Biochemist: What surface of the target does the binder cover?

Structural biologist: A mostly helical patch on a nucleotidyltransferase substrate-binding protein from Aquificota, where aromatic and aliphatic side chains lie beside charged ones. Every structure and outcome we discuss is a computer prediction, with nothing measured.

Biochemist: The target sequence is: MEKFARSFERFKKAYRKFEEVVNNPFLPDIFKDEFLIEITTKRFEYTYEALWKTIKEFLRLRGLECNSPKSCFKEAFKEGLITTEYEEVIFDMIVLRNNLVHVYDEEMAKEIYSKIEQDKFLKAFKTIINKIEEIIQNGV

The starting design, a 63-residue minibinder, is: MSPEERRERLRIVVDLYKDFVQEAREEGYLDEPWVRRQVLEHAAPWMGISSPEELEALIEAAQ

The predicted pose of the binder on its target:
């Protein structure tokens, strides 16, 4: 419980910080692309890592094991933690996270940045948070 | 810019500075001196302030 609770609090905090840079209307007026790209991609990266690690800890409380983002998402779909309507969004997250590891120029970074700020990713994160909170509240 | 607008912009900048600098300090995935420089250098013109050092002094006074 303790490890799951800490992981889930970290995930919720990461989500709020990511949402803040994506949705803050003043940031484009204040900052140039370089800084916005860096802070937004790092917050996405952090939120993505916190997400699958929270899923890992959640599944472990149910006697299930996973040790990679892909395996943890697969088990989450099987367990109904994430509904199949989010399969494409989760796949897109995996691809974008992998692309961030291999970024070597400014144009590639800017393209990834424009994709990760799309509302579908924020919605997916929030939906999963809400589902976990619902399960916790109901004692399952 | 009006005094009211300037006060609101300073409030926004103070909040952004705290958020980004604290995150860099706590999480370590971005270099804190670089983050601090980025915030001050970009927000100073948005505040109508000619120097990042002047903005830094205003932020310190507002905290």
């Amino acid at each position: 419980m303790e490890k799951f609770a800490r992981s889930f609090e970290r995930f919720k905090k990461a989500y709020r910080k990511f949402e803040e840079v994506v949705n803050n209307p003043f940031l484009p007026d204040i900052f140039k692309d370089e800084f916005l790209i860096e802070i937004t991609t790092k917050r996405f990266e952090y939120t993505y890592e916190a997400l699958w690690k929270t899923i890992k800890e959640f599944l472990r409380l149910r006697g299930l094991e996973c040790n990679s983002p892909k395996s943890c998402f697969k088990e989450a779909f099987k367990e109904g933690l994430i509904t199949t309507e989010y399969e494409e969004v989760i796949f897109d997250m995996i691809v974008l996270r992998n692309n961030l590891v291999h970024v070597y120029d400014e144009e590639m970074a800017k393209e990834i940045y424009s994709k990760i700020e799309q509302d579908k990713f924020l919605k997916a994160f929030k939906t999963i948070i809400n589902k976990i909170e619902e399960i916790i509240q109901n004692g399952v | 810019m009006s005094p009211e607008e300037r006060r609101e912009r300073l409030r926004i900048v103070v909040d952004l500075y705290k958020d980004f600098v604290q995150e860099a300090r706590e999480e370590g995935y971005l270099d804190e001196p670089w983050v601090r420089r980025q915030v001050l250098e970009h927000a100073a013109p948005w505040m109508g302030i000619s120097s990042p050092e002047e903005l830094e002094a205003l932020i310190e006074a507002a905290q």

The first round puts aspartate in place of the binder's Glu23. What happens?

Structural biologist: Glu23, on helix 1, lies against target Arg43 and forms a salt bridge with it. The mutation is predicted to be neutral, so the starting design remains the incumbent, our best so far. Aspartate loses the packing but keeps the bridge, which apparently suffices.

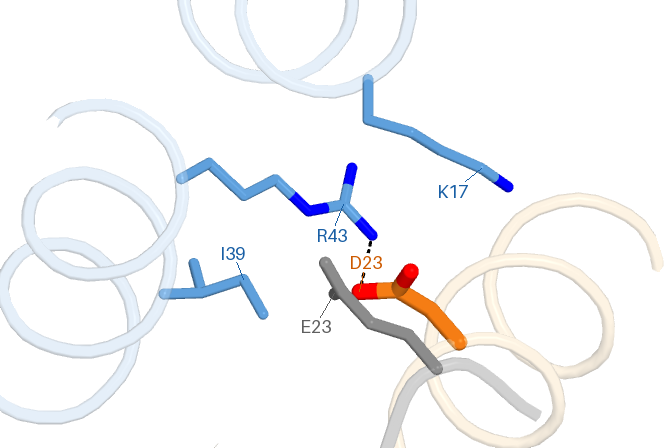
Aspartate in place of Glu23, with the old side chain gray, the new one orange, and target Lys17, Ile39 and Arg43 blue. Here and below, any dashes link polar atoms that lie close in one sampled model; the discussion ignores those that don't recur across predictions.

Biochemist: What about glycine in place of Asp19, glutamine in place of Phe20, lysine in place of Glu23 and alanine in place of Gln38?

Structural biologist: Both acids pair with target Arg43, and Asp19 also with Lys17. Phe20 nestles among target Val21, Leu27, Phe31, Phe35, Ile39 and Arg43, while Gln38 touches Phe35. The modelled interface deteriorates sharply. No reliable binding arrangement emerges, and no single mutation can be blamed.

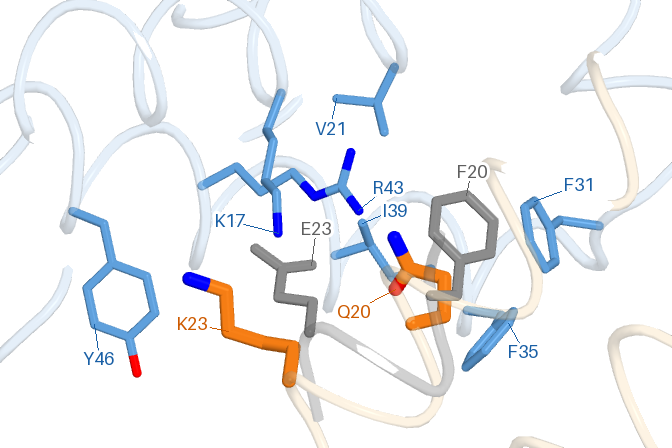
Glutamine in place of Phe20 and lysine in place of Glu23, with target Phe31, Phe35, Ile39 and Arg43.

Biochemist: And lysine in place of Ile12?

Structural biologist: Ile12, on helix 1, rests against target Phe26. Predicted affinity falls. Lysine still reaches Phe26, but binder Phe20 and Trp46 lose some hydrophobic contacts, so a charge here may unsettle the surrounding packing.

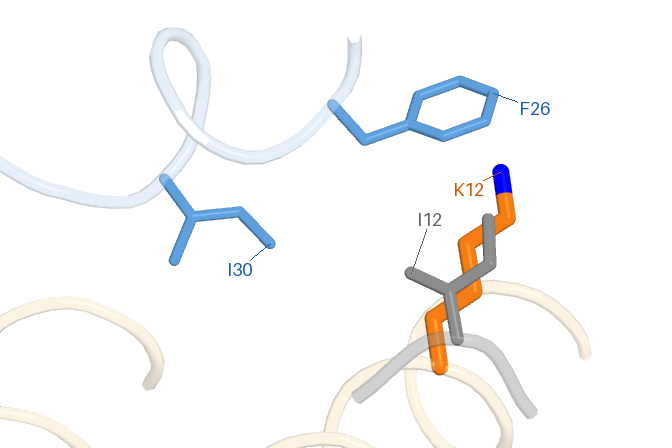
Lysine in place of Ile12, with target Phe26 and Ile30.

Biochemist: How does alanine in place of Glu23 fare?

Structural biologist: This removes the acid paired with target Arg43, and the modelled interaction gets weaker. Alanine only grazes target Lys17 and Arg43, probably offering nothing to replace the bridge.

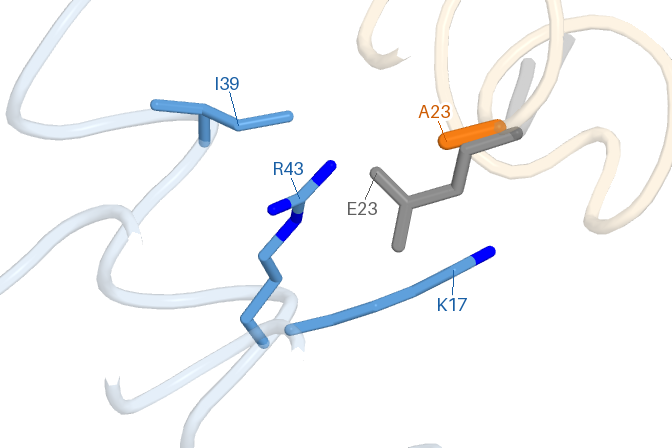
Alanine in place of Glu23, with target Lys17, Ile39 and Arg43.

Biochemist: Next come histidine in place of Glu23, threonine in place of Glu27, glutamine in place of His42 and tyrosine in place of Trp46.

Structural biologist: Glu23 pairs with target Arg43, and Glu27 hydrogen-bonds to target Tyr46. On helix 2, His42 touches target Ile30, Phe31 and Lys32, and Trp46 covers target Phe26, Asp29 and Ile30. The combination is strongly disfavored by the calculation. The binder cannot be placed with confidence, so contacts offer no explanation.

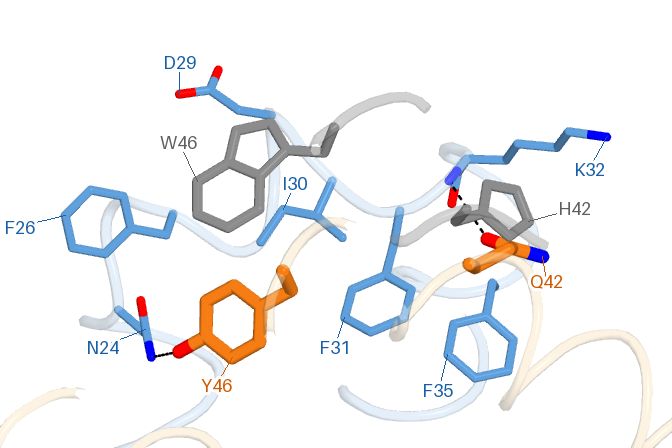
Glutamine in place of His42 and tyrosine in place of Trp46, with target Phe26, Asp29, Ile30, Phe31 and Lys32.

Biochemist: What does isoleucine in place of Glu23 do?

Structural biologist: Again target Arg43 loses a partner, and predicted affinity falls steeply. Isoleucine leans on target Lys17 instead. Its short, branched shape may leave it unable to make up for the bridge by packing along Arg43.

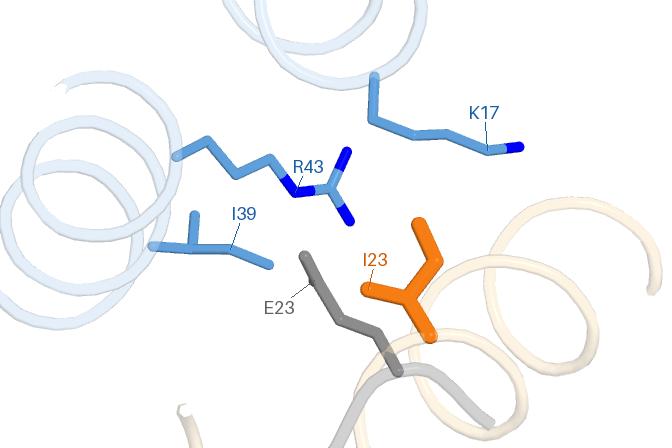
Isoleucine in place of Glu23, with target Lys17, Ile39 and Arg43.

Biochemist: And threonine in place of Glu27, alone?

Structural biologist: Glu27, late in helix 1, both touches and hydrogen-bonds to target Tyr46. The modelled interface improves, making this the incumbent. Threonine has no consistent target contact. In the binder's loop, Leu30 gains target Glu38 while Tyr29 loses target Lys42, but these shifts don't clearly explain the gain.

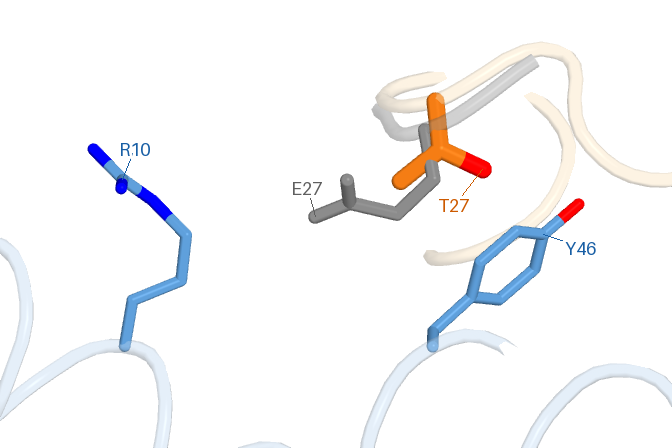
Threonine in place of Glu27, with target Arg10 and Tyr46.

Biochemist: What about tyrosine in place of Leu30?

Structural biologist: That loop leucine sits against target Glu38, Ile39 and Lys42. The mutation is predicted to be deleterious. Tyrosine keeps those neighbours, but binder Phe20 loses target Leu27, suggesting that the larger ring shifts the fit.

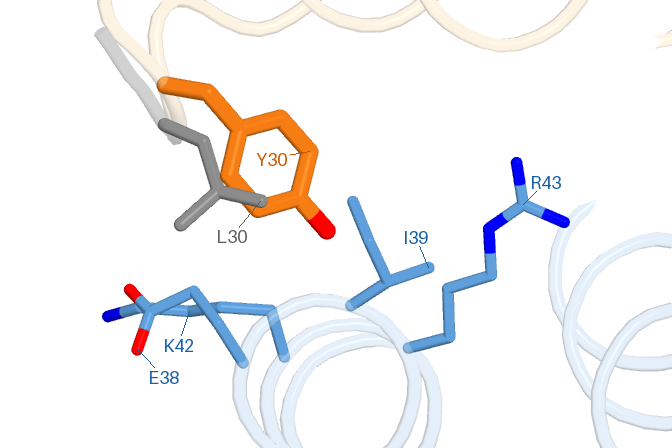
Tyrosine in place of Leu30, with target Glu38, Ile39, Lys42 and Arg43.

Biochemist: Now asparagine in place of Asp19, glutamine in place of Glu23, alanine in place of Val39 and arginine in place of Ala43?

Structural biologist: The acids supply the bridges to target Lys17 and Arg43. On helix 2, Val39 meets target Phe31, and Ala43 just brushes target Ile30. The modelled interaction gets much weaker, with no dependable placement. Lost charge pairing could contribute, but so could altered packing.

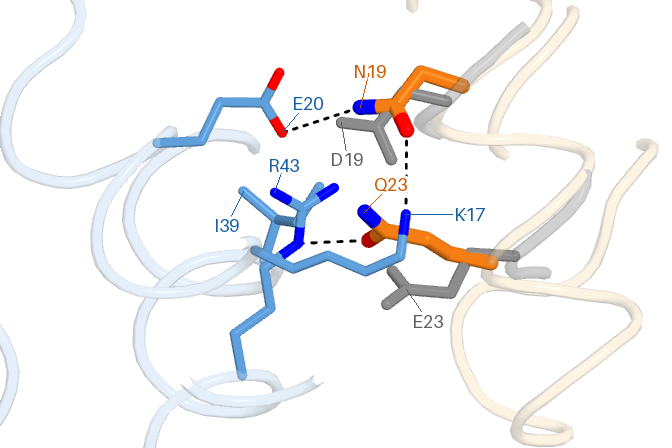
Glutamine in place of Glu23 and asparagine in place of Asp19, with target Lys17, Glu20, Ile39 and Arg43.

Biochemist: And tryptophan in place of Asp19?

Structural biologist: Asp19, on helix 1, bridges target Lys17 and Arg43, though it sits near the like-charged target Glu20. The mutation is predicted to be strongly deleterious. Tryptophan lies against Lys17 and Glu20 with both bridges gone, and its bulk probably suits this charged spot poorly.

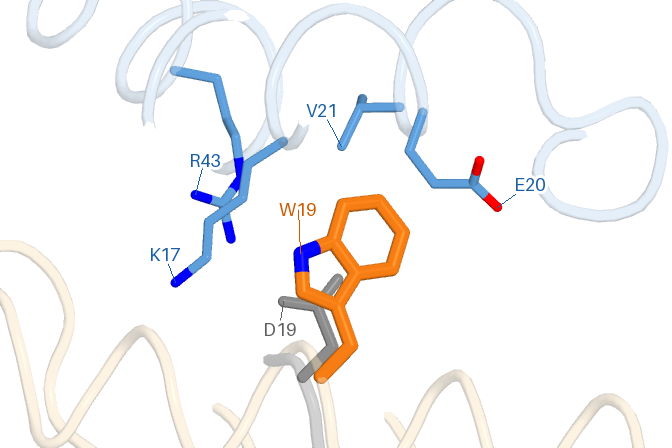
Tryptophan in place of Asp19, with target Lys17, Glu20, Val21 and Arg43.

Biochemist: How about tyrosine in place of Trp46, by itself?

Structural biologist: Trp46 spans target Phe26, Asp29 and Ile30. Predicted affinity falls. Tyrosine retains only Ile30, so the smaller ring likely covers too little, despite a new salt bridge between binder Glu26 and target Lys13.

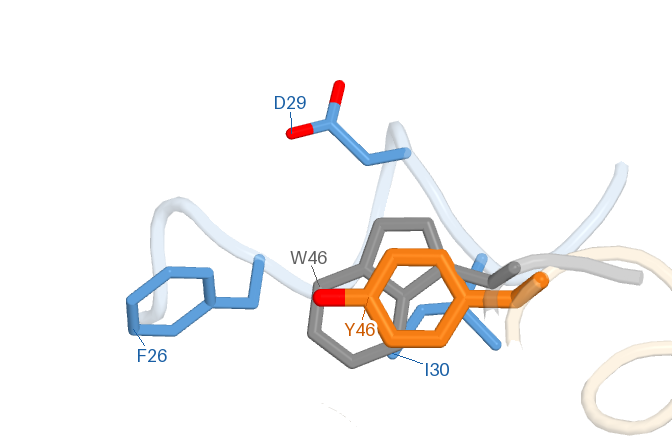
Tyrosine in place of Trp46, with target Phe26, Asp29 and Ile30.

Biochemist: The next round has alanine in place of both Asp15 and Leu16, serine in place of Asp19 and glycine in place of Glu23.

Structural biologist: Asp15 has no stable target partner, Leu16 touches target Leu27, and the other two make the salt bridges. The set is disfavored by the calculation. Ala15 stays uninvolved, Ala16 skims target Leu27, and Gly23 hardly reaches target Arg43. Ser19 hydrogen-bonds to target Glu20 and Arg43, which, with new contacts elsewhere, may partly offset the lost bridges.

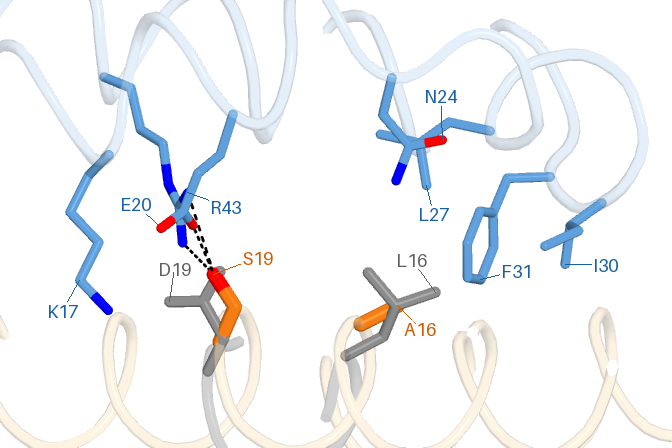
Serine in place of Asp19 and alanine in place of Leu16, with target Lys17, Glu20, Leu27 and Arg43.

Biochemist: What happens with glutamate in place of Val35?

Structural biologist: Val35, on helix 2, rests on target Phe35. The modelled interface deteriorates greatly. Glutamate touches target Ile39 and bridges Lys42 and Arg43, but binder Glu23 loses its own bridge, and Phe20 loses target Val21 and Leu27. The new charge pairs seem to cost more than they bring.

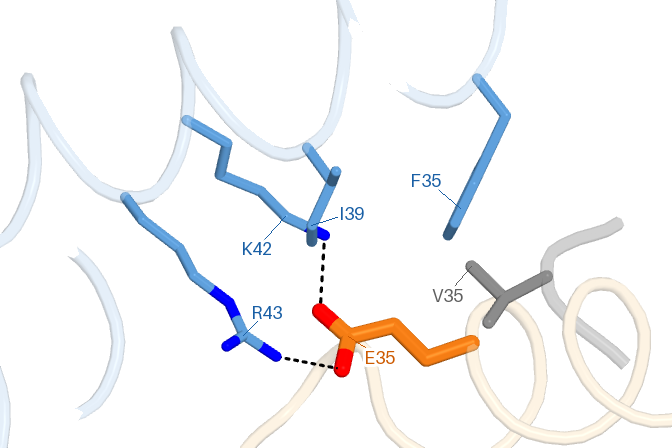
Glutamate in place of Val35, with target Phe35, Ile39, Lys42 and Arg43.

Biochemist: And phenylalanine in place of Glu23?

Structural biologist: In the incumbent, that glutamate still pairs with target Arg43. Predicted affinity rises, and Phe23 is carried forward alongside Thr27. The ring lies against target Lys42, Arg43 and Tyr46. Binder Glu26 now bridges to target Lys13, while Thr27 and Tyr29 reach target Tyr46 and Lys42, respectively. Lysine and arginine have long hydrocarbon stems, so a broad ring can plausibly repay the lost bridge where alanine and isoleucine cannot.

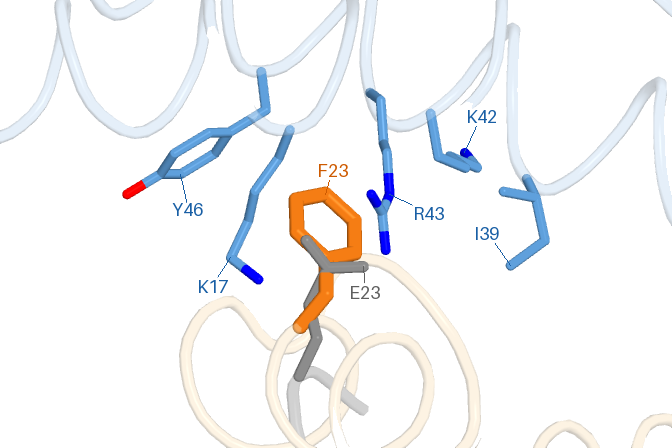
Phenylalanine in place of Glu23, with target Lys42, Arg43 and Tyr46.

Biochemist: What about alanine in place of Leu16, glutamine in place of both His42 and Gly48, and arginine in place of Glu60?

Structural biologist: Leu16 touches target Leu27, and His42 meets target Ile30, Phe31 and Lys32. Gly48, in a loop, and Glu60, on helix 3, make no lasting target contact. The modelled interaction gets stronger, and all four mutations join the incumbent. Ala16 now touches target Phe31. Gln42 keeps Phe31 and Lys32 and hydrogen-bonds to the latter's backbone, while Gln48 and Arg60 remain unengaged. Binder Asp19 adds a backbone hydrogen bond with target Arg43, and Trp46 loses target Phe26. The new hydrogen bonds may help, but no mutation's share is isolated.

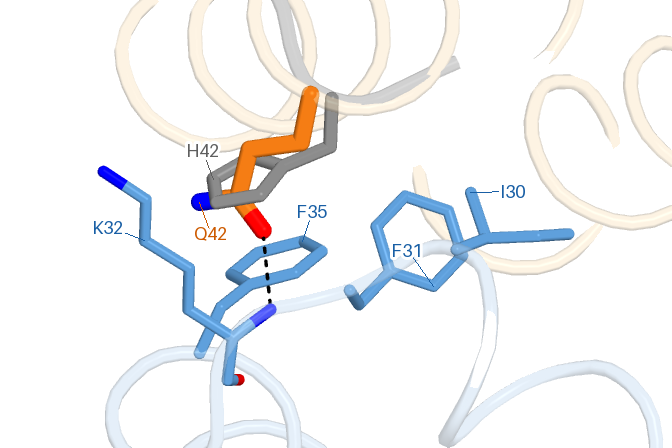
Glutamine in place of His42, with target Ile30, Phe31, Lys32 and Phe35.

Biochemist: And methionine in place of Ile12?

Structural biologist: Ile12 still contacts target Phe26. Predicted affinity is essentially unchanged, so the incumbent stays. Methionine makes the same contact, suggesting that either hydrophobic side chain serves.

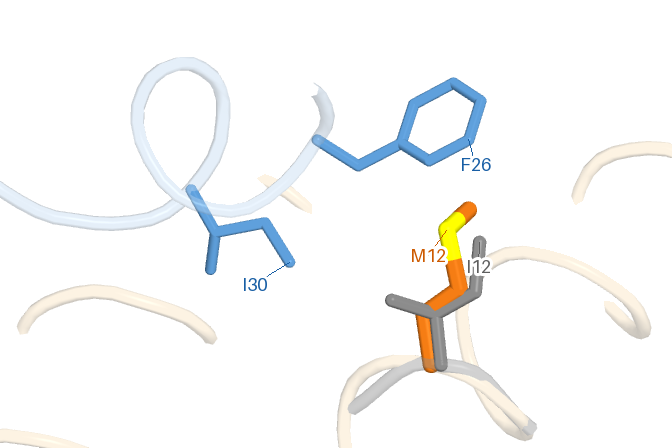
Methionine in place of Ile12, with target Phe26 and Ile30.

Biochemist: Which design is best overall?

Structural biologist: The one carrying Ala16, Phe23, Thr27, Gln42, Gln48 and Arg60. It is strongly favored by the calculation over the start, and its interface is confidently predicted. Its sequence is: MSPEERRERLRIVVDAYKDFVQFARETGYLDEPWVRRQVLEQAAPWMQISSPEELEALIRAAQ

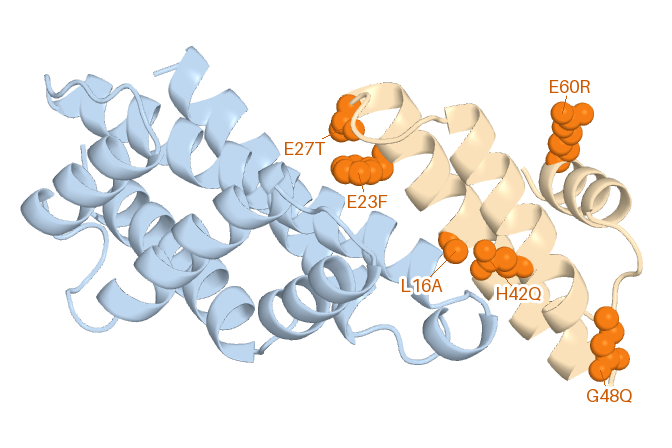
The final complex, with the target pale blue, the binder pale orange and side chains that differ from the start as orange spheres.

Biochemist: So what does this target want from a binder?

Structural biologist: The predictions favor a hydrophobic centre, with binder Phe20 against target Leu27, Phe31, Phe35 and Ile39, supported by binder Trp34 and Val39, though none of those three is varied alone. Around it, they favor isoleucine or methionine at binder position 12, leucine over tyrosine at 30, and tryptophan over tyrosine at 46.

At the charged edge, they favor aspartate at 19 to pair with target Lys17 and Arg43. Position 23 does best with phenylalanine across target Lys42, Arg43 and Tyr46, with an acid second. Threonine is preferred to glutamate at 27, while glutamine at 42 has support only as part of a group.

The predictions argue against lysine at 12, tryptophan at 19, alanine or isoleucine at 23, and glutamate at 35, even though that acid forms new salt bridges.